# Nanobody substitutions at a charged helical surface of FlgN

The helical site examined here on the bacterial protein FlgN poses a mixed chemical problem. Arginine and lysine side chains lie among leucines, isoleucines and polar amides, so a binder has to cover nonpolar surface while accommodating charged groups that are costly to take out of water. The binder is a 126-residue nanobody. Nothing here is measured: the structures are computed, and each effect on binding is a judgment drawn from how a structure prediction model rates the interface.

Target sequence: MEASTLLDAHVQAKRIYNLLNEVMDVSRQMAEAMDRNDQVAIQMLVSMREEPIHKLRQARRVLKEQREALEPETARRLTQLLNGEEAETEAEAPLAAQVGANRRLLAQILELDQVLNRKMTREKSVYK

Starting nanobody: QVQLVESGGGLVQAGGSLRLSCAVSGRTSLVDVVGWFRQAPGKEREFVAGIDLDDGSTYVADSAKGRFTISRDNAKNSVYLQMDSLKPEDTALYYCAASVMHWNPDNTNERNYDYWGQGTQVTVSS

A model of the two together, with the target as the first chain:
């Protein structure tokens, strides 16, 4: 796989990592606001979280377009790396490591999101 | 939280048709992709079809290509799997699944789906 292909994907994977961190940071603040019953802060934070989620969707479109522009065998290998498969070469290792970090962070976000949903369901929800 | 409820399963003769429905509720704006998977007795769960809710593109597994069609009704927050020319080997428990906040464009890998329904049984008799 060409170095430019791996670099382009890695740029998006790093952007996604930063966006996932934004989602996590806002989600943690939402949990704290719910614990203190601060309805104004909850409302603001729910709105703030939507922007990085929208940007994650945009980054996904970029990766989809990159894959569609590649020869089939190269696209297959890139897809495997983005799925979290292990690097087979030293050139693939940075992307594989970034994807691993992204997958771990997403799992943590989804665990916290389940906690947030239970808090909103039990309490009077501002955004039902 | 995203909830998925499948319906439309049942018993049908070979060559017949069924339409499966997946009602998606909760934080539906987070959902990027809805996919259908199936698991036959003694087999691993496999991808059947998927639809990208952002751009409307679809992908159907080779085993179902030309026979199954996936579609979306935005007004009802529902995704449908139209299954035509059914064969006994299509007998399985069919699951609907949702991918949220995911970067990977691969709709076929179950590792990229975060929420799953309970499944609906499809049985195709010869």
């Amino acid at each position: 796989m060409e170095a430019s292909t791996l670099l382009d994907a890695h740029v998006q994977a790093k952007r996604i990592y930063n966006l996932l961190n934004e989602v996590m940071d806002v989600s943690r603040q939402m949990a704290e606001a719910m614990d203190r019953n601060d309805q104004v802060a909850i409302q603001m934070l729910v709105s703030m979280r939507e922007e990085p989620i929208h940007k994650l969707r945009q980054a996904r479109r970029v990766l989809k377009e990159q894959r569609e522009a590649l020869e089939p065998e190269t696209a297959r290998r890139l897809t495997q790396l983005l799925n979290g498969e292990e690097a087979e070469t030293e050139a693939e290792a940075p992307l594989a490591a970034q994807v691993g970090a992204n997958r771990r962070l997403l799992a943590q976000i989804l665990e916290l999101d389940q906690v947030l949903n239970r808090k909103m369901t039990r309490e009077k929800s501002v955004y039902k | 939280q995203v909830q998925l409820v499948e319906s439309g399963g049942g018993l049908v003769q070979a060559g017949g048709s069924l339409r499966l429905s997946c009602a998606v509720s909760g934080r539906t704006s987070l959902v990027d992709v809805v996919g259908w998977f199936r698991q036959a007795p003694g087999k691993e769960r496999e991808f059947v079809a998927g639809i990208d809710l952002d751009d409307g593109s679809t992908y159907v597994a080779d085993s179902a290509k030309g026979r199954f069609t996936i579609s979306r009704d935005n007004a009802k927050n529902s995704v449908y799997l139209q299954m035509d020319s059914l064969k006994p080997e299509d007998t399985a428990l069919y699951y609907c699944a949702a991918s949220v906040m995911h970067w990977n464009p691969d709709n076929t890998n179950e590792r990229n789906y975060d929420y799953w329904g309970q499944g609906t049984q499809v049985t195709v008799s010869s």

Numbering is sequential along each chain and follows no antibody scheme. FlgN residues are always introduced as the target's, and all others belong to the nanobody. Each candidate is made from, and compared with, the template, meaning the best design so far. Substitutions come in groups, so an outcome belongs to the whole group.

## D55N and N104D

Scoring D55N with N104D suggests much poorer predicted binding. In the template, D55 in CDR2 forms a salt bridge with target K64, while N104 in CDR3 hydrogen-bonds to target N83 and the backbone of target L82. The candidate cannot be placed reliably, so its contacts are unknown. Plausibly, N55 gives up a useful charge and D104 a useful hydrogen-bond donor. The starting design remains the template.

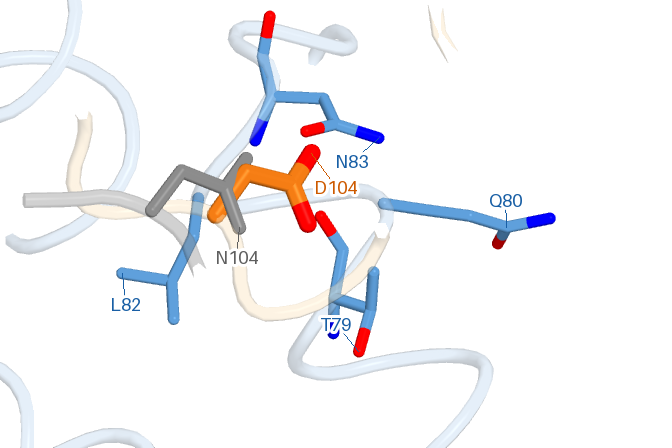
N104D near target T79, L82 and N83, with the candidate laid onto the template's pose, the old side chain gray, the new one orange and target residues blue. Throughout, dashed lines are the polar contacts of just the one model drawn; the description keeps to bonds found in a majority of the models.

## D52W, P105W and N112D

The model predicts that D52W, P105W and N112D greatly weaken the interface. In CDR2, D52 pairs with target R60 and K64, whereas W52 only rests against that arginine. In CDR3, W105 reaches additional leucines but lacks the proline's backbone hydrogen bond to target R67. D112 replaces hydrogen bonds to target N83 and R103 with a salt bridge to the latter. The added contacts apparently do not repay the lost ones, and the template is unchanged.

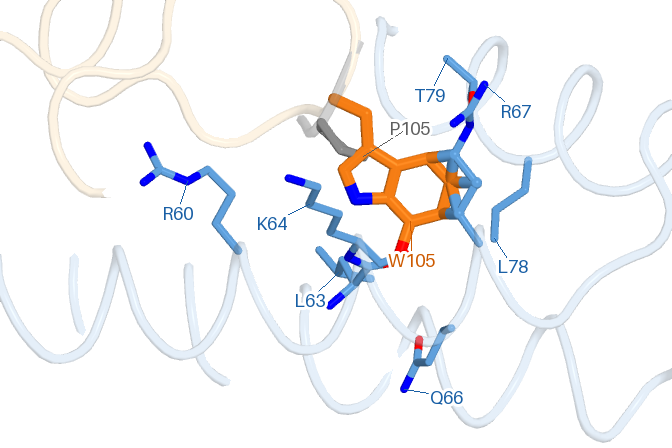
P105W among target L63, K64, R67 and L78.

## L30Y, R111K and N112P

The predicted effect of L30Y, R111K and N112P on binding is about neutral. In CDR1, where L30 only grazes the surface, Y30 lies against target I53 and hydrogen-bonds to target R49. In CDR3, K111 and P112 lose their predecessors' hydrogen bonds to target N83, and P112 also loses one to target R103. Gains in one loop may offset losses in the other. None of these substitutions is kept.

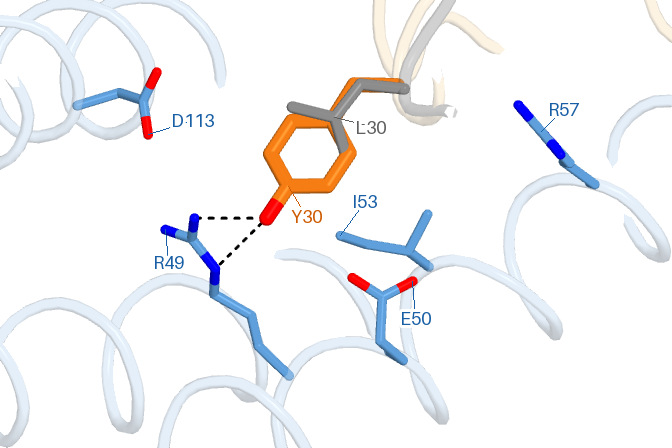
L30Y beside target R49, I53 and R57.

## S29L, N112D and Y115N

For S29L, N112D and Y115N, the takeaway is that predicted binding deteriorates. The nanobody shifts, and position 29 in CDR1 exchanges a backbone hydrogen bond to target R57 for contact with target D113. Neither D112 nor N115 in CDR3 holds a steady contact, although Y115 has little to lose. D32 switches its salt bridge from target R57 to target R60. The movement makes a single cause hard to identify, and the template stays.

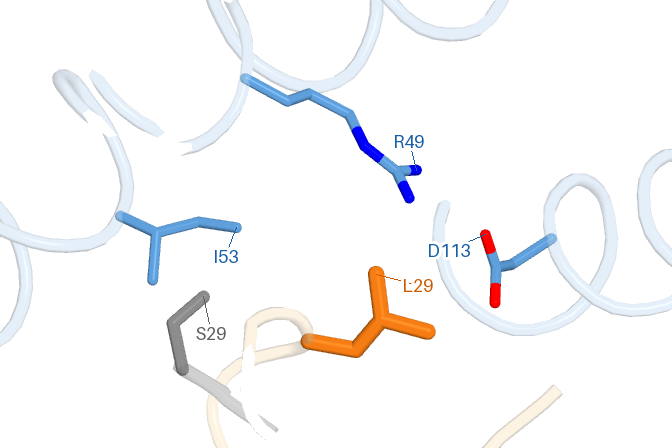
S29L near target R49, I53 and D113, with the old binder laid onto the new pose.

## V100H and P105E

Scoring V100H with P105E points to much poorer predicted binding. In CDR3, H100 meets target L106 and L110 more fully than valine does. E105 forms a salt bridge with target R67 but loses the backbone hydrogen bond to it, along with contact with target L63. Elsewhere, D52 parts from target K64. Proline may hold the loop in a useful shape, which would also fit the P105W candidate. Neither substitution is retained.

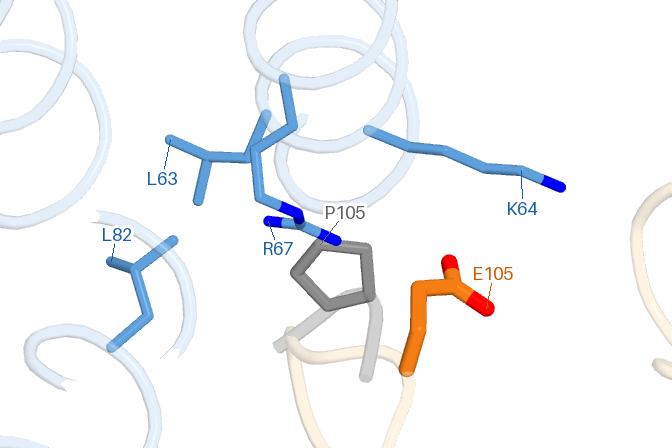
P105E beside target L63, K64, R67 and L82.

## D52Y, D54S and D106R

The modelled interface is far weaker with D52Y, D54S and D106R. In the template, D52 and D54 in CDR2 form salt bridges across target R60, R61 and K64, and D106 in CDR3 hydrogen-bonds to target N83. No dependable pose emerges for the candidate. Removing these acids while adding an arginine probably erodes the electrostatic match to a basic surface. The template stands.

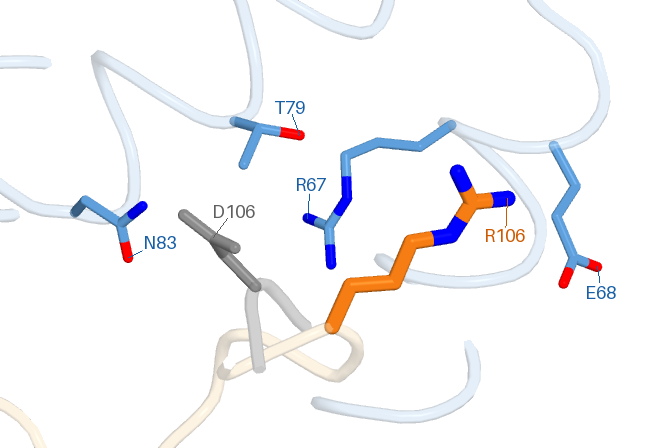
D106R with target R67, E68, T79 and N83.

## M101L, N109Y and D114V

The computed effect of M101L, N109Y and D114V on binding is positive. All three lie in CDR3. L101 keeps the methionine's contact with target I53 and also reaches target L106, suggesting that a branched side chain suits this nonpolar patch. Y109 stays against target N83 and adds a hydrogen bond to target E85, while V114, like the aspartate, rests on target L110. These gains seem to outweigh the hydrogen bonds lost by N104 and P105. This candidate becomes the template.

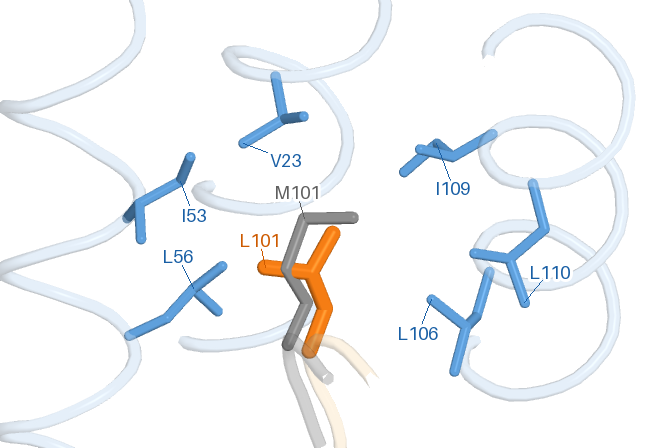
M101L among target I53, L56, L106 and L110.

## D54E, W103D and N112L

With D54E, W103D and N112L, binding is expected to deteriorate. W103 in CDR3 sits in a largely nonpolar pocket that includes target I16, L20, L82, V99 and L106. D103 reaches only target I16 and N102, hydrogen-bonding to the latter, and a small charged group is probably a poor replacement for the indole ring. E54 moves its salt bridge from target R61 to target R57, and L112 loses the hydrogen bond to target N83. The candidate is set aside.

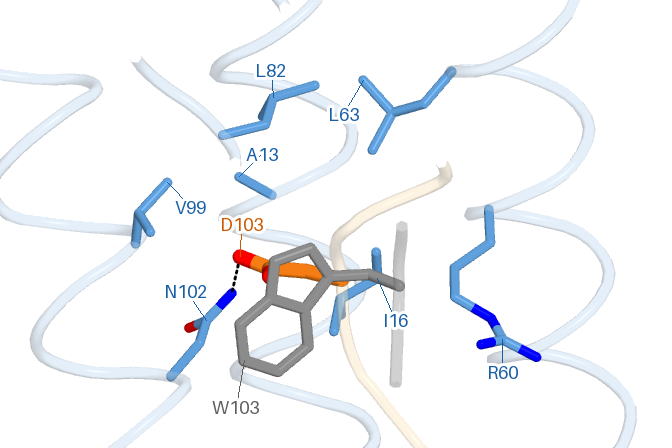
W103D among target I16, L82, V99 and N102.

## H102G and V114D

Scoring H102G with V114D suggests better predicted binding. At position 102 in CDR3, histidine and glycine both only brush the target. V114D restores the starting residue and still contacts target L110. Nearby, P105 regains its backbone hydrogen bond to target R67 and D106 bonds to target N83, although V100 and W103 give up some contacts. Glycine may let the loop settle more comfortably. Both substitutions enter the template, joining L101 and Y109.

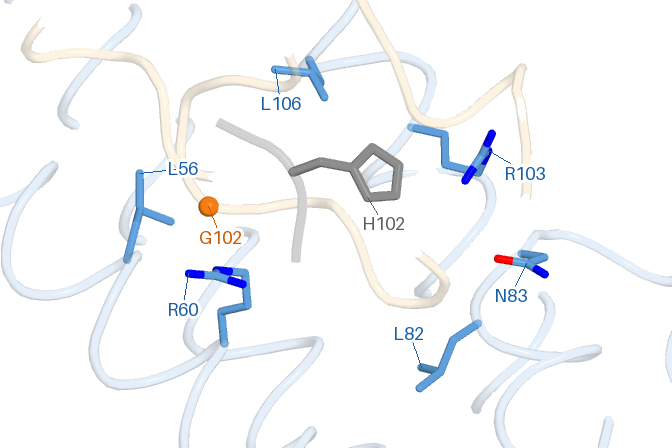
H102G near target L56, R60, L82 and L106.

## S29D, G102R and D106N

The model predicts that S29D, G102R and D106N sharply weaken the interface. D29 preserves the serine's backbone hydrogen bond to target R57. R102 gains a backbone hydrogen bond to target R60 and contact with target L106, but brings its positive charge close to target R103. N106 loses the aspartate's hydrogen bond to target N83. Charge repulsion and a looser CDR3 may both contribute. The template is unchanged.

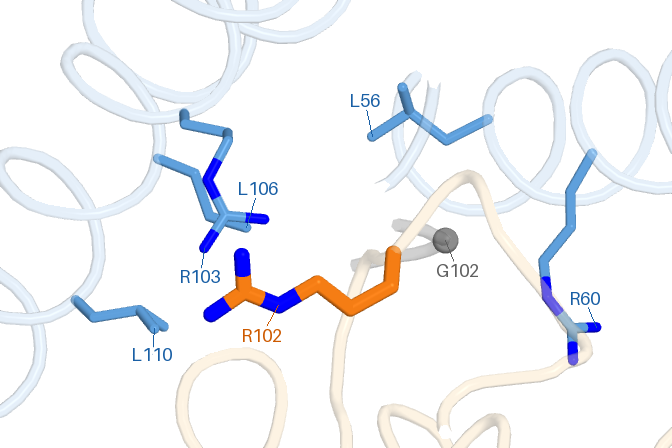
G102R beside target R60, R103 and L106.

## D106S, R111E and D114S

The predicted effect of D106S, R111E and D114S on binding is negative. S106 lacks the hydrogen bond to target N83 and the close fit against target T79, and S114 only skims target L110. E111, like the arginine, hardly meets target R103, so the charge reversal yields no salt bridge. The serines may be too short to maintain these CDR3 contacts. None of the three is carried forward.

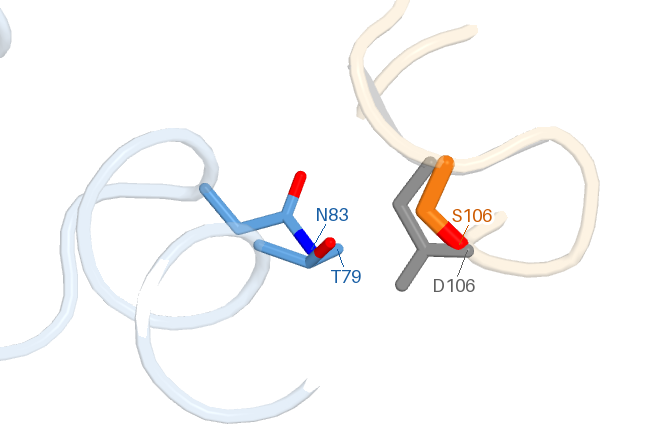
D106S beside target T79 and N83.

## G102I and R111G

For G102I with R111G, the conclusion is that predicted binding declines. I102 presses against target R60, which glycine only grazes, and neighboring W103 trades contact with target L106 for target N102. Position 111 remains at the margin of target R103. The contacts give no clear explanation, although bulk at 102 or added flexibility at 111 could disturb CDR3. The template stays.

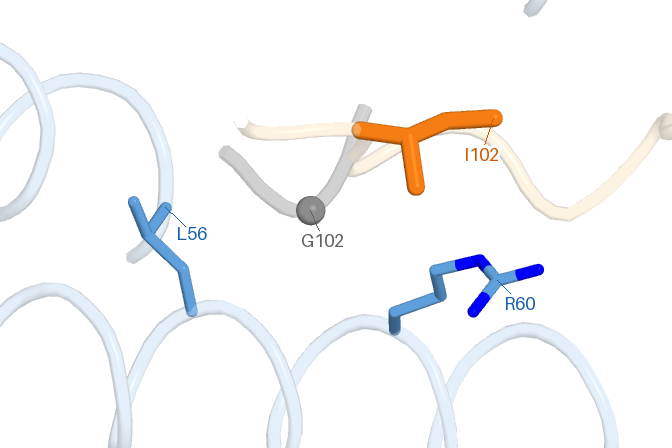
G102I beside target L56 and R60.

## V33I and T108S

Scoring V33I with T108S indicates better predicted binding. Position 33 in CDR1 makes only glancing contact with target R60 before and after, and position 108 in CDR3 has no steady partner in either form. Their own contacts therefore do not explain the result. The benefit may be indirect: D32 gains a salt bridge with target R60 and V100 meets target L106, though L101 leaves target I53 and other contacts lapse. This candidate becomes the template.

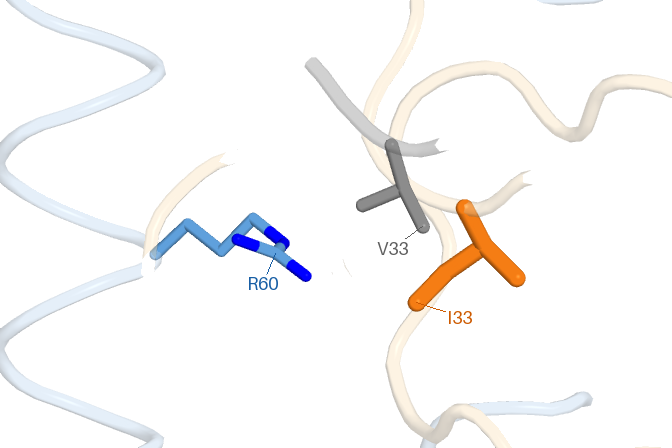
V33I beside target R60.

## I33F, D55P and N107P

The modelled interface weakens with I33F, D55P and N107P. None of the new residues holds a steady contact with the target. I33 in CDR1 and N107 in CDR3 have only light contacts to lose, but D55 gives up its salt bridge with target K64. D52 also separates from that lysine, and D54 from target R61, so proline may distort the acidic CDR2 loop as well as remove a charge. The substitutions are dropped.

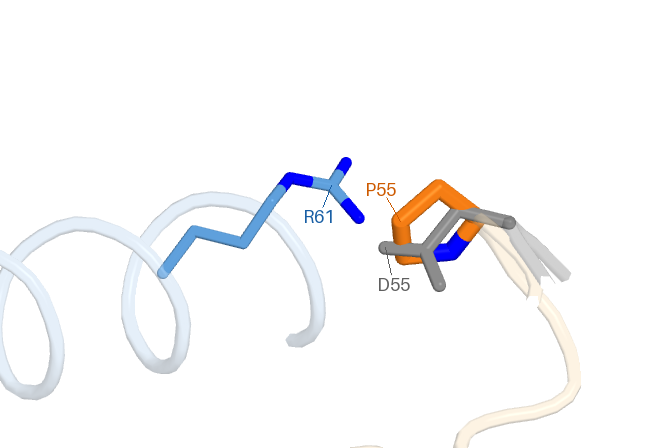
D55P near target R61, with the old binder laid onto the new pose.

## V31Y, D55E and Y115V

The computed effect of V31Y, D55E and Y115V on binding is strongly negative. E55 preserves the salt bridge with target K64 and lies against that side chain. Y31 in CDR1 and V115 in CDR3 lose faint contacts with target R57 and L110, respectively, and framework residue Q1 leaves target N117. These modest changes do not account for so large a decline. The template is retained.

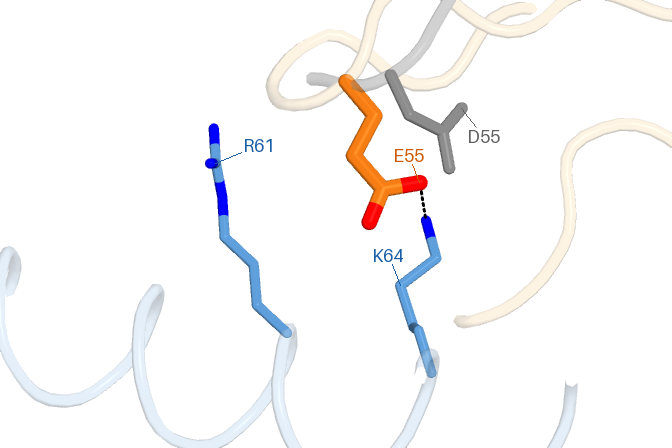
D55E beside target R61 and K64.

## D32N, L101Q and G102K

With D32N, L101Q and G102K, predicted binding deteriorates. N32 still touches target R60 but cannot form the aspartate's salt bridges with target R57 and R60. Q101 exchanges the leucine's contact with target R60 for a backbone hydrogen bond to it and meets target L106, while K102 keeps the glycine's backbone bond to the same arginine. Losing an acid and adding a base probably suits this positive surface poorly. The candidate is not adopted.

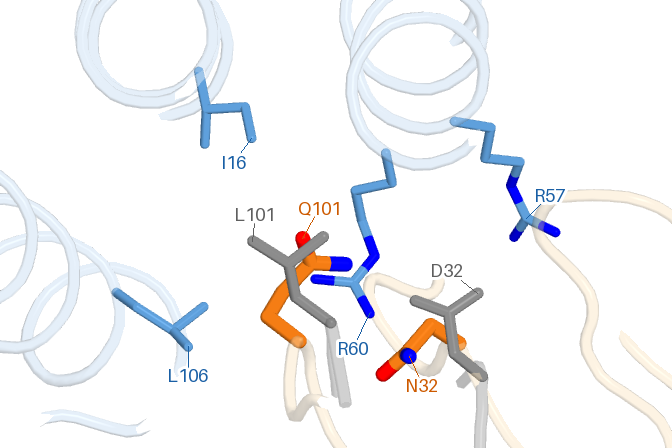
L101Q and D32N with target I16, R57, R60 and L106.

## The design with V33I, M101L, H102G, T108S and N109Y

The best design overall carries these five substitutions. It is predicted to bind far better than the starting nanobody, and its interface is modelled with confidence.

Final nanobody: QVQLVESGGGLVQAGGSLRLSCAVSGRTSLVDIVGWFRQAPGKEREFVAGIDLDDGSTYVADSAKGRFTISRDNAKNSVYLQMDSLKPEDTALYYCAASVLGWNPDNSYERNYDYWGQGTQVTVSS

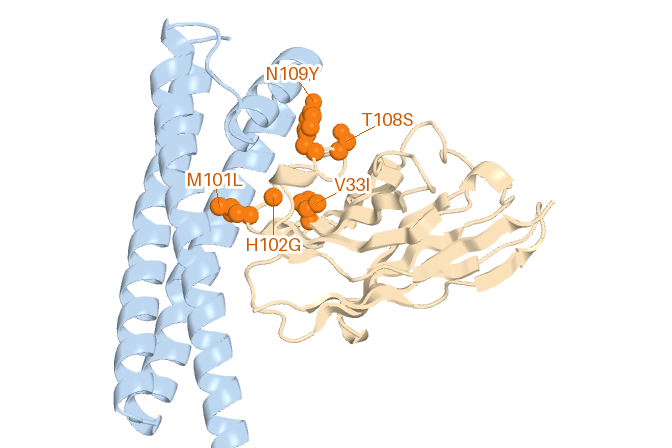
The whole final complex, with the target pale blue, the binder pale orange and side chains that differ from the start shown as orange spheres.

## What FlgN wants from a binder

The predictions favor aspartates facing the basic helix. D32 pairs with target R57 and R60, D52 with target R60 and K64, D54 with target R61, and D55 with target K64. Every candidate that alters one of them fares worse, even with glutamate, although other substitutions always come along.

In CDR3, the predictions favor nonpolar side chains around a glycine. V100 covers target L106 and L110, L101 lies along target R60, G102 makes a backbone hydrogen bond to that arginine, and the large ring of W103 meets target I16, L63 and L82. Amides supply hydrogen bonds, from N104 to target N83 and from N112 to target R103, though the latter can be lost in a neutral candidate. I33, S108 and Y109 arrive in improved candidates, but their separate contributions are unresolved.

The predictions argue against removing the acids of CDR1 and CDR2, placing a bulky or basic residue at 102, putting an acid at 103 or 104, and replacing P105. An added salt bridge or a broader contact is no assurance of better predicted binding when established interactions are given up with it.